Biochemist: The target is a bacterial PIN domain-containing protein: MIGVDTNVLARYFVAEDDAGAATERQHRAARDLIESGQPLFLAKTVALELEWVLRGYYGFPVEKVLQVFDHLLAHPGLTAEDRPALEQAVAGVGNGLDFADALHHASCRSCEAMASFDDRGFVRRSRQLNLAPRLFVPARS

The starting minibinder is: MVAKLASMIKPGMSAAELRAVFAKIEKYRKYVDSQIADNQNAYESSDDKSDAAEKRYLDRKLALYLEYFALLRLEFKILRRLKKLQ

This is the structural model for those sequences.
Amino acid sequence: MIGVDTNVLARYFVAEDDAGAATERQHRAARDLIESGQPLFLAKTVALELEWVLRGYYGFPVEKVLQVFDHLLAHPGLTAEDRPALEQAVAGVGNGLDFADALHHASCRSCEAMASFDDRGFVRRSRQLNLAPRLFVPARS
Amino acid sequence: MVAKLASMIKPGMSAAELRAVFAKIEKYRKYVDSQIADNQNAYESSDDKSDAAEKRYLDRKLALYLEYFALLRLEFKILRRLKKLQ
Repeated sequence: MIGVDTNVLARYFVAEDDAGAATERQHRAARDLIESGQPLFLAKTVALELEWVLRGYYGFPVEKVLQVFDHLLAHPGLTAEDRPALEQAVAGVGNGLDFADALHHASCRSCEAMASFDDRGFVRRSRQLNLAPRLFVPARS
Repeated sequence: MVAKLASMIKPGMSAAELRAVFAKIEKYRKYVDSQIADNQNAYESSDDKSDAAEKRYLDRKLALYLEYFALLRLEFKILRRLKKLQ
């Protein structure tokens, strides 16, 4: 089973116009690996970084990033670290959560609660969506 | 069909031309997504759960997912060109 780094996935999905020979070789190598039928592993941290690369760095619309993750996680040759948390995070983005927030929360599913200072964003949305475990804004005692 | 759609993305295309090709790619990508669902439904409803039937199902599933990814790559290519034309 082969772990894939963020840059391999990014090269696989995003080809550069007029790329040099080295970049084109990397695109072909990424395609050969991912399309080889070999078992692949997606680390949770790589998934988090890939989302930012596609949405933040390249500026792709959220719906395109969701289409990538929906199909990447369902790919029959790919094992994802903590797949239930990743799937929950993708669903949370569909409901308006930031991906990192959703993934952090999904990863805390065995916790009693999650603390966050993002009262107008993350905490507010968690209440609207009735998420468990609950989020709270820590306060001075 | 992926190769045909890919050949429509040429240097020097206008934003309007790029959007027209994007719409064609998007339509076919949605068709491929429906084929992914159809393949799963056909296998789940089938009485034949032999190793051979499962292999045919998984092989087609993989092929459809790779086709879907190829279409996403074409859409990303167009989206990047449209951003540069702004």

Structural biologist: The structures and binding effects here are all model predictions, so experiments might show something different.

Biochemist: What happens with methionine in place of Asp33, on the binder's second helix?

Structural biologist: That design is far inferior by the score. Asp33 hydrogen-bonds to the target's His71, whereas methionine only rests against it. Nonpolar contact seems a poor substitute for that bond, so aspartate stays.

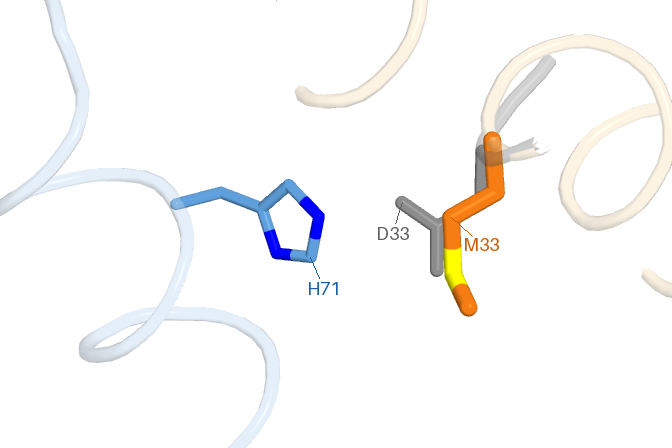
Methionine (orange) in place of Asp33 (gray), with the target's His71 (blue). Here and below, any dashes link polar atoms that lie close in one sampled model; the text goes by what most predictions agree on, which may be fewer bonds.

Biochemist: And phenylalanine in place of Tyr68, on the third helix?

Structural biologist: It is inferior by the score, and we keep tyrosine. The ring, now without its hydroxyl, still meets the target's His71 and adds Gln67. However, the binder's Lys61 and Leu62 lose contact with the target's Pro76 and His75, respectively, which may explain the cost.

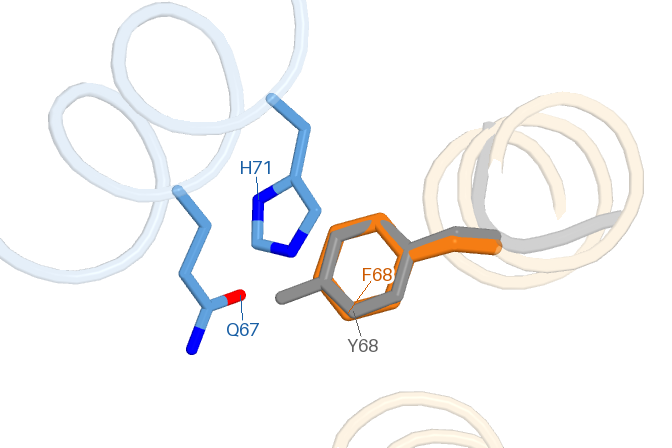
Phenylalanine in place of Tyr68, with the target's Gln67 and His71.

Biochemist: How about leucine in place of Glu75, on the same helix?

Structural biologist: By the score, that is inferior. Leucine lies against the target's Lys64 but cannot form glutamate's salt bridge. The binder's Glu26 pairs with that lysine instead, and its Arg29 reaches the target's Gln67, apparently without making up the loss.

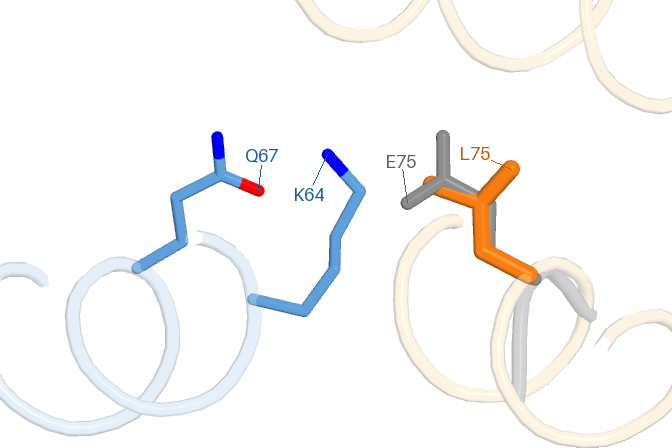
Leucine in place of Glu75, with the target's Lys64 and Gln67.

Biochemist: What does isoleucine in place of Arg80 do, toward that helix's end?

Structural biologist: The score is about level, so arginine stays. Isoleucine gives up a salt bridge to the target's Glu16 but keeps contact with Tyr58 and Phe60, suggesting that this bridge adds little.

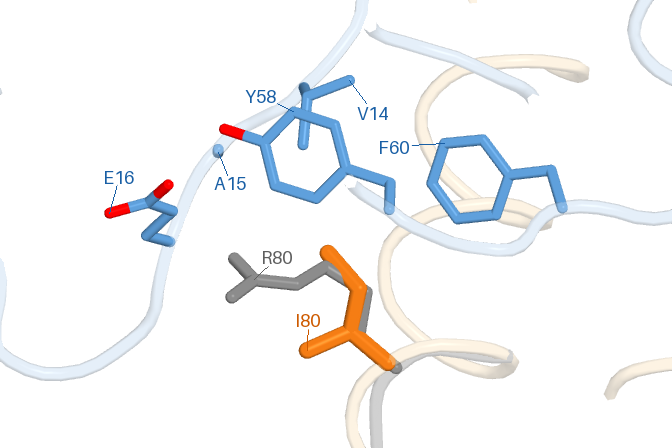
Isoleucine in place of Arg80, with the target's Glu16, Tyr58 and Phe60.

Biochemist: Back on the second helix, what about leucine in place of Arg29?

Structural biologist: This is superior by the score and becomes the working design. Arg29 puts a positive charge near the target's positive Lys64. Leucine hardly grazes that lysine, which now forms a salt bridge with the binder's Glu26. The gain probably comes from relieved repulsion and the new pairing.

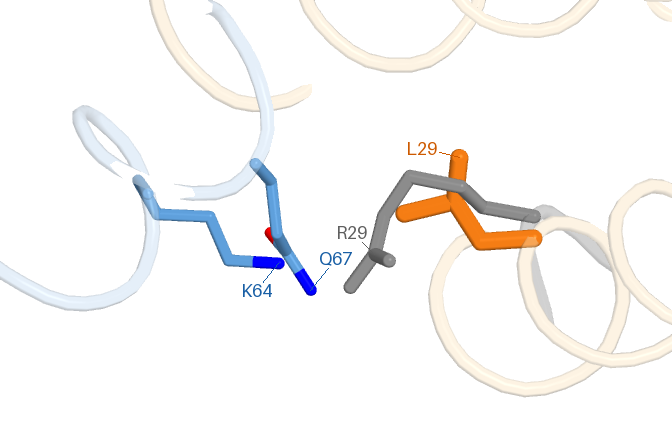
Leucine in place of Arg29, with the target's Lys64 and Gln67.

Biochemist: And methionine in place of Ile36, further along that helix?

Structural biologist: It is inferior to the working design by the score. Methionine sits against the target's His71, which isoleucine only brushes, and the binder's Tyr68 gains a hydrogen bond to the target's Gln67. These added contacts don't explain the decline.

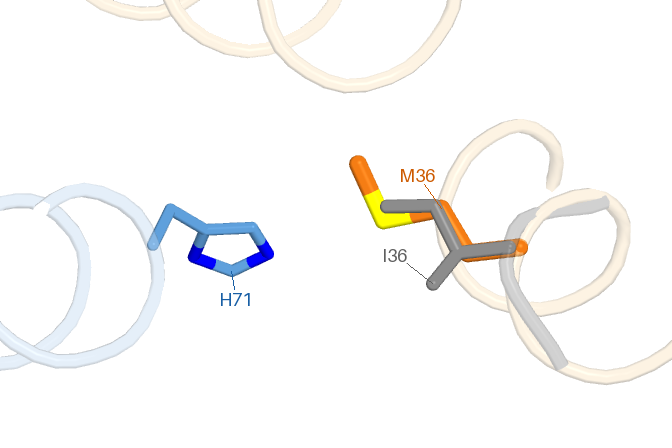
Methionine in place of Ile36, with the target's His71.

Biochemist: What comes of methionine in place of Arg81, on the third helix?

Structural biologist: The score hardly moves, and arginine is retained. Its salt bridge to Asp17, in a target loop, disappears, and methionine finds no lasting partner. That bridge looks dispensable, perhaps because water competes for the charges.

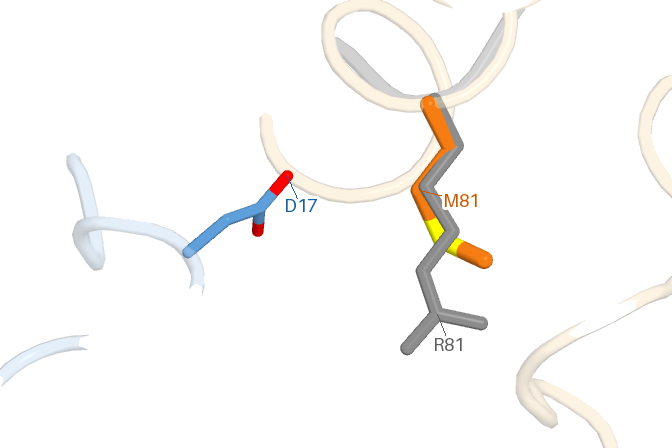
Methionine in place of Arg81, with the target's Asp17.

Biochemist: What about isoleucine in place of Arg80, now that the binder carries Leu29?

Structural biologist: Again it is roughly even by the score and is not kept. As before, the bridge to the target's Glu16 goes, while contact with the rings of Tyr58 and Phe60 survives.

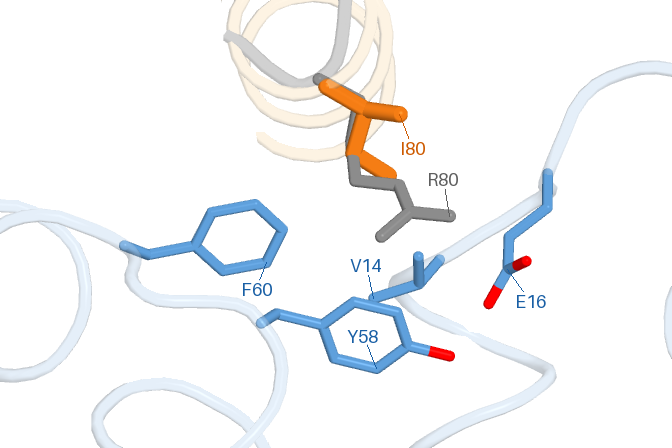
Isoleucine in place of Arg80, with the target's Val14, Glu16, Tyr58 and Phe60.

Biochemist: And alanine in place of Lys77, a turn earlier?

Structural biologist: That design is comparable by the score, so lysine stays. Lys77 only skims the target's Asp17, and alanine has no stable contact. The binder's Arg81 also loses its bridge to Asp17, another sign that this pairing matters little.

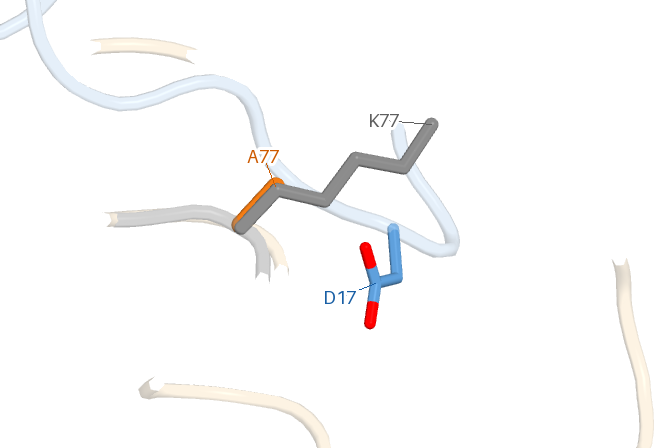
Alanine in place of Lys77, with the target's Asp17.

Biochemist: Next door, how does valine in place of Phe76 fare?

Structural biologist: By the score, it is far inferior. Phe76 nestles among the target's Phe13, Phe60, Lys64 and Val68, while valine reaches only Val14 and Phe60. The binder's Tyr65 and Leu79 also lose the target's His75 and Phe60, respectively, though its Lys77 gains a bridge to the target's Asp17. Valine is probably too small for this largely hydrophobic pocket.

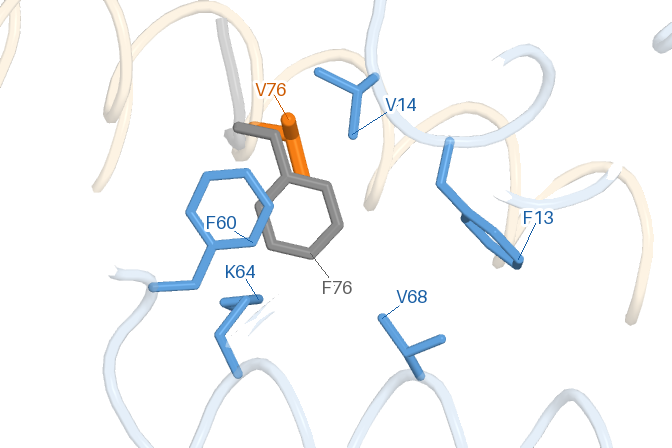
Valine in place of Phe76, with the target's Phe13, Val14, Phe60, Lys64 and Val68.

Biochemist: What about aspartate in place of Lys84, near the binder's C-terminus?

Structural biologist: The score is essentially unchanged, and the mutation is left out. Neither residue keeps contact with the target, which probably explains why reversing the charge is tolerated.

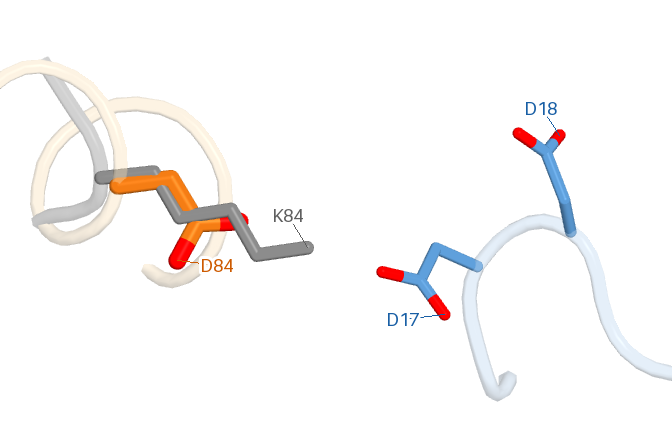
Aspartate in place of Lys84, with the target's Asp17 and Asp18.

Biochemist: And aspartate in place of Phe76?

Structural biologist: That is far inferior by the score. The binder cannot be placed reliably, so there are no new contacts to describe. Putting a small, charged group where the ring meets the target's Phe13, Phe60 and Val68 would presumably sacrifice both packing and hydration.

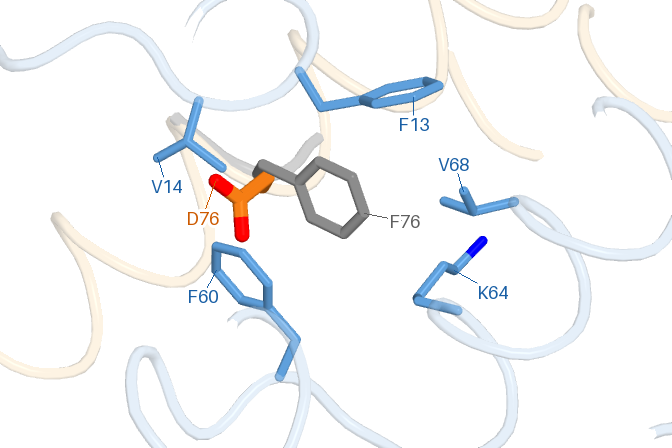
Aspartate in place of Phe76, overlaid on the working design's pose, with the target's Phe13, Phe60, Lys64 and Val68.

Biochemist: What does lysine in place of Phe76 give?

Structural biologist: Another design far inferior by the score, with no trustworthy binding arrangement. Lysine is longer, but it would bring charge into the same greasy pocket, beside the target's Lys64. Together, the mutations here suggest a need for both bulk and hydrophobicity.

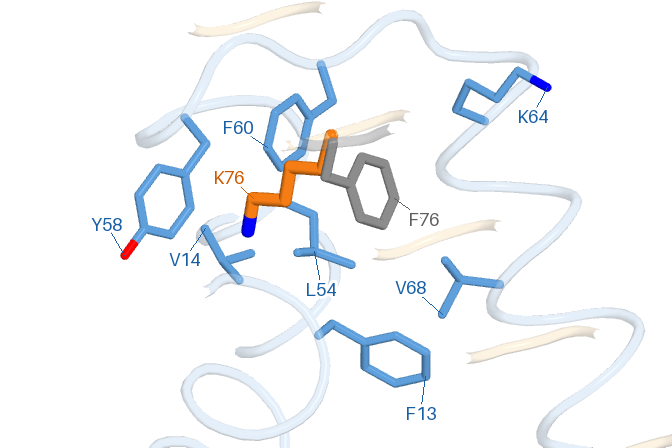
Lysine in place of Phe76, overlaid on the working design's pose, with the target's Phe13, Phe60, Lys64 and Val68.

Biochemist: Earlier in the third helix, how about glutamine in place of Lys61?

Structural biologist: The result is superior by the score, so Gln61 joins Leu29 in the working design. Lysine leans on the target's Pro76, whereas glutamine scarcely reaches it, and the binder's Leu62 loses that proline too. Removing a positive charge may help, but the contacts offer no clear explanation.

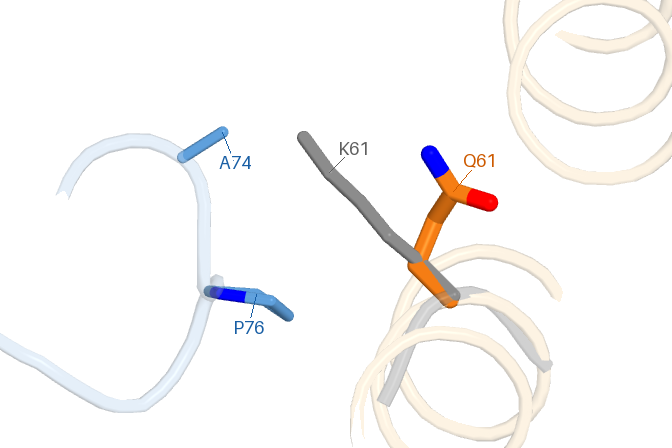
Glutamine in place of Lys61, with the target's Ala74 and Pro76.

Biochemist: And lysine in place of Glu75?

Structural biologist: It comes out far inferior by the score, and the binder's placement is uncertain. The salt bridge to the target's Lys64 would give way to like charges. With leucine also costly here, a negative charge appears to be what this position needs.

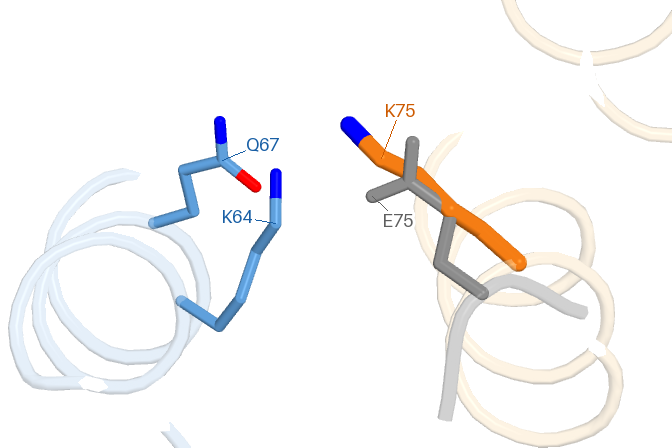
Lysine in place of Glu75, with the target's Lys64 and Gln67.

Biochemist: What happens with valine in place of Tyr65, on the same helix?

Structural biologist: This design is superior by the score, and Val65 is carried forward. Valine keeps tyrosine's contacts with the target's His71, Ala74 and His75, but not Pro76. The binder's Leu62, Glu75 and Arg80 gain packing against the target's Pro76, Lys64 and Val14, respectively, while its Phe69 loses the target's His75. The smaller side chain may let the helix settle more comfortably.

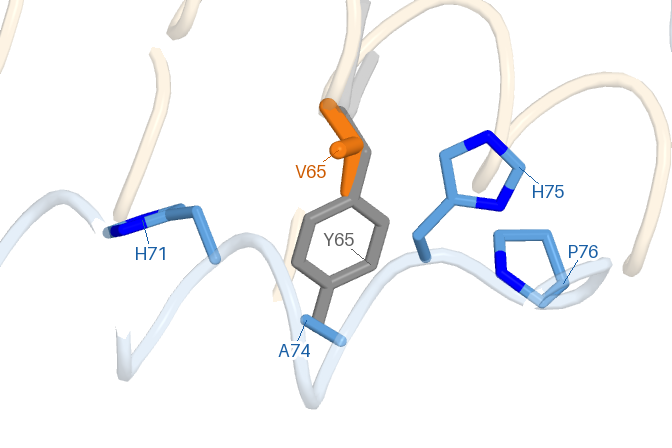
Valine in place of Tyr65, with the target's His71, Ala74, His75 and Pro76.

Biochemist: A turn before that, what about glycine in place of Leu62?

Structural biologist: The two are about equal by the score, so leucine remains. It touches the target's His75 and Pro76, while glycine makes only glancing contact with the proline. The binder's Gln61 now meets Pro76, possibly compensating, although its Glu75 loses packing against the target's Lys64.

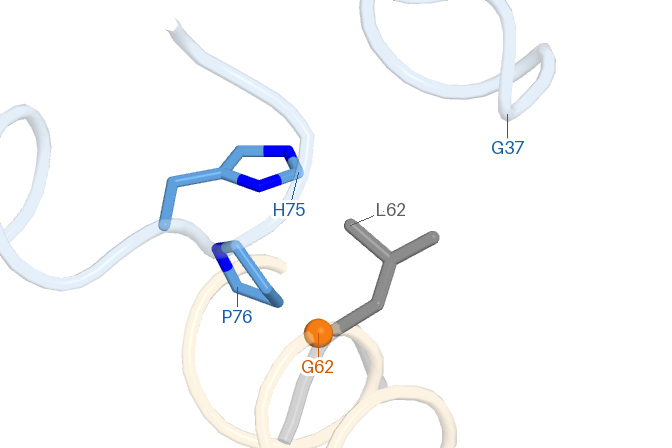
Glycine in place of Leu62, with the target's Gly37, His75 and Pro76.

Biochemist: And asparagine in place of Arg80?

Structural biologist: By the score it is on a par with the working design, which stands. Asparagine keeps the target's Phe60 but loses Val14, Tyr58 and the Glu16 bridge. A new hydrogen bond from the binder's Lys83 to the backbone of the target's Tyr58 may offset that.

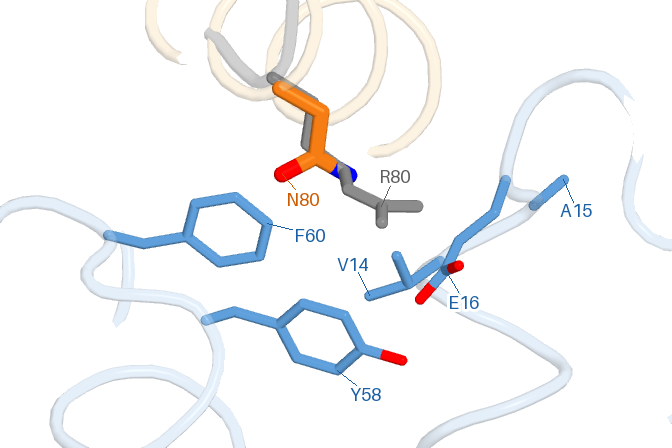
Asparagine in place of Arg80, with the target's Val14, Glu16, Tyr58 and Phe60.

Biochemist: Which design is best overall?

Structural biologist: The one carrying Leu29, Gln61 and Val65. It is far superior to the start by the score, and its interface is predicted with confidence: MVAKLASMIKPGMSAAELRAVFAKIEKYLKYVDSQIADNQNAYESSDDKSDAAEKRYLDRQLALVLEYFALLRLEFKILRRLKKLQ

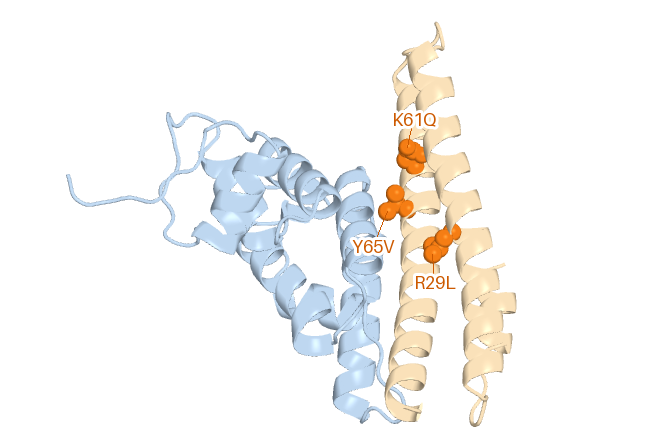
The final complex, with the target pale blue, the binder pale orange and the mutated side chains as orange spheres.

Biochemist: So what does this target want from a binder?

Structural biologist: The predictions favor a hydrophobic helix face with a large nonpolar side chain at binder position 76, where phenylalanine meets the target's Phe13, Phe60 and Val68. The binder's Phe69, Leu72 and Leu79 extend that face, and its Arg73 bonds to the target's Tyr12 and Glu35, though no mutation tests those positions.

Around this core, they favor binder Asp33 hydrogen-bonding to the target's His71, and binder Glu75 and Glu26 pairing with the target's Lys64. On the binder, they also prefer uncharged leucine at 29 and glutamine at 61, compact valine at 65, and keeping Ile36 and Tyr68. Positions 62, 77, 80, 81 and 84 tolerate the mutations tried.

For predicted binding, avoid a small or charged residue at binder position 76, positive charge near the target's Lys64, and trading the polar bonds of the binder's Asp33 or Glu75 for nonpolar contact.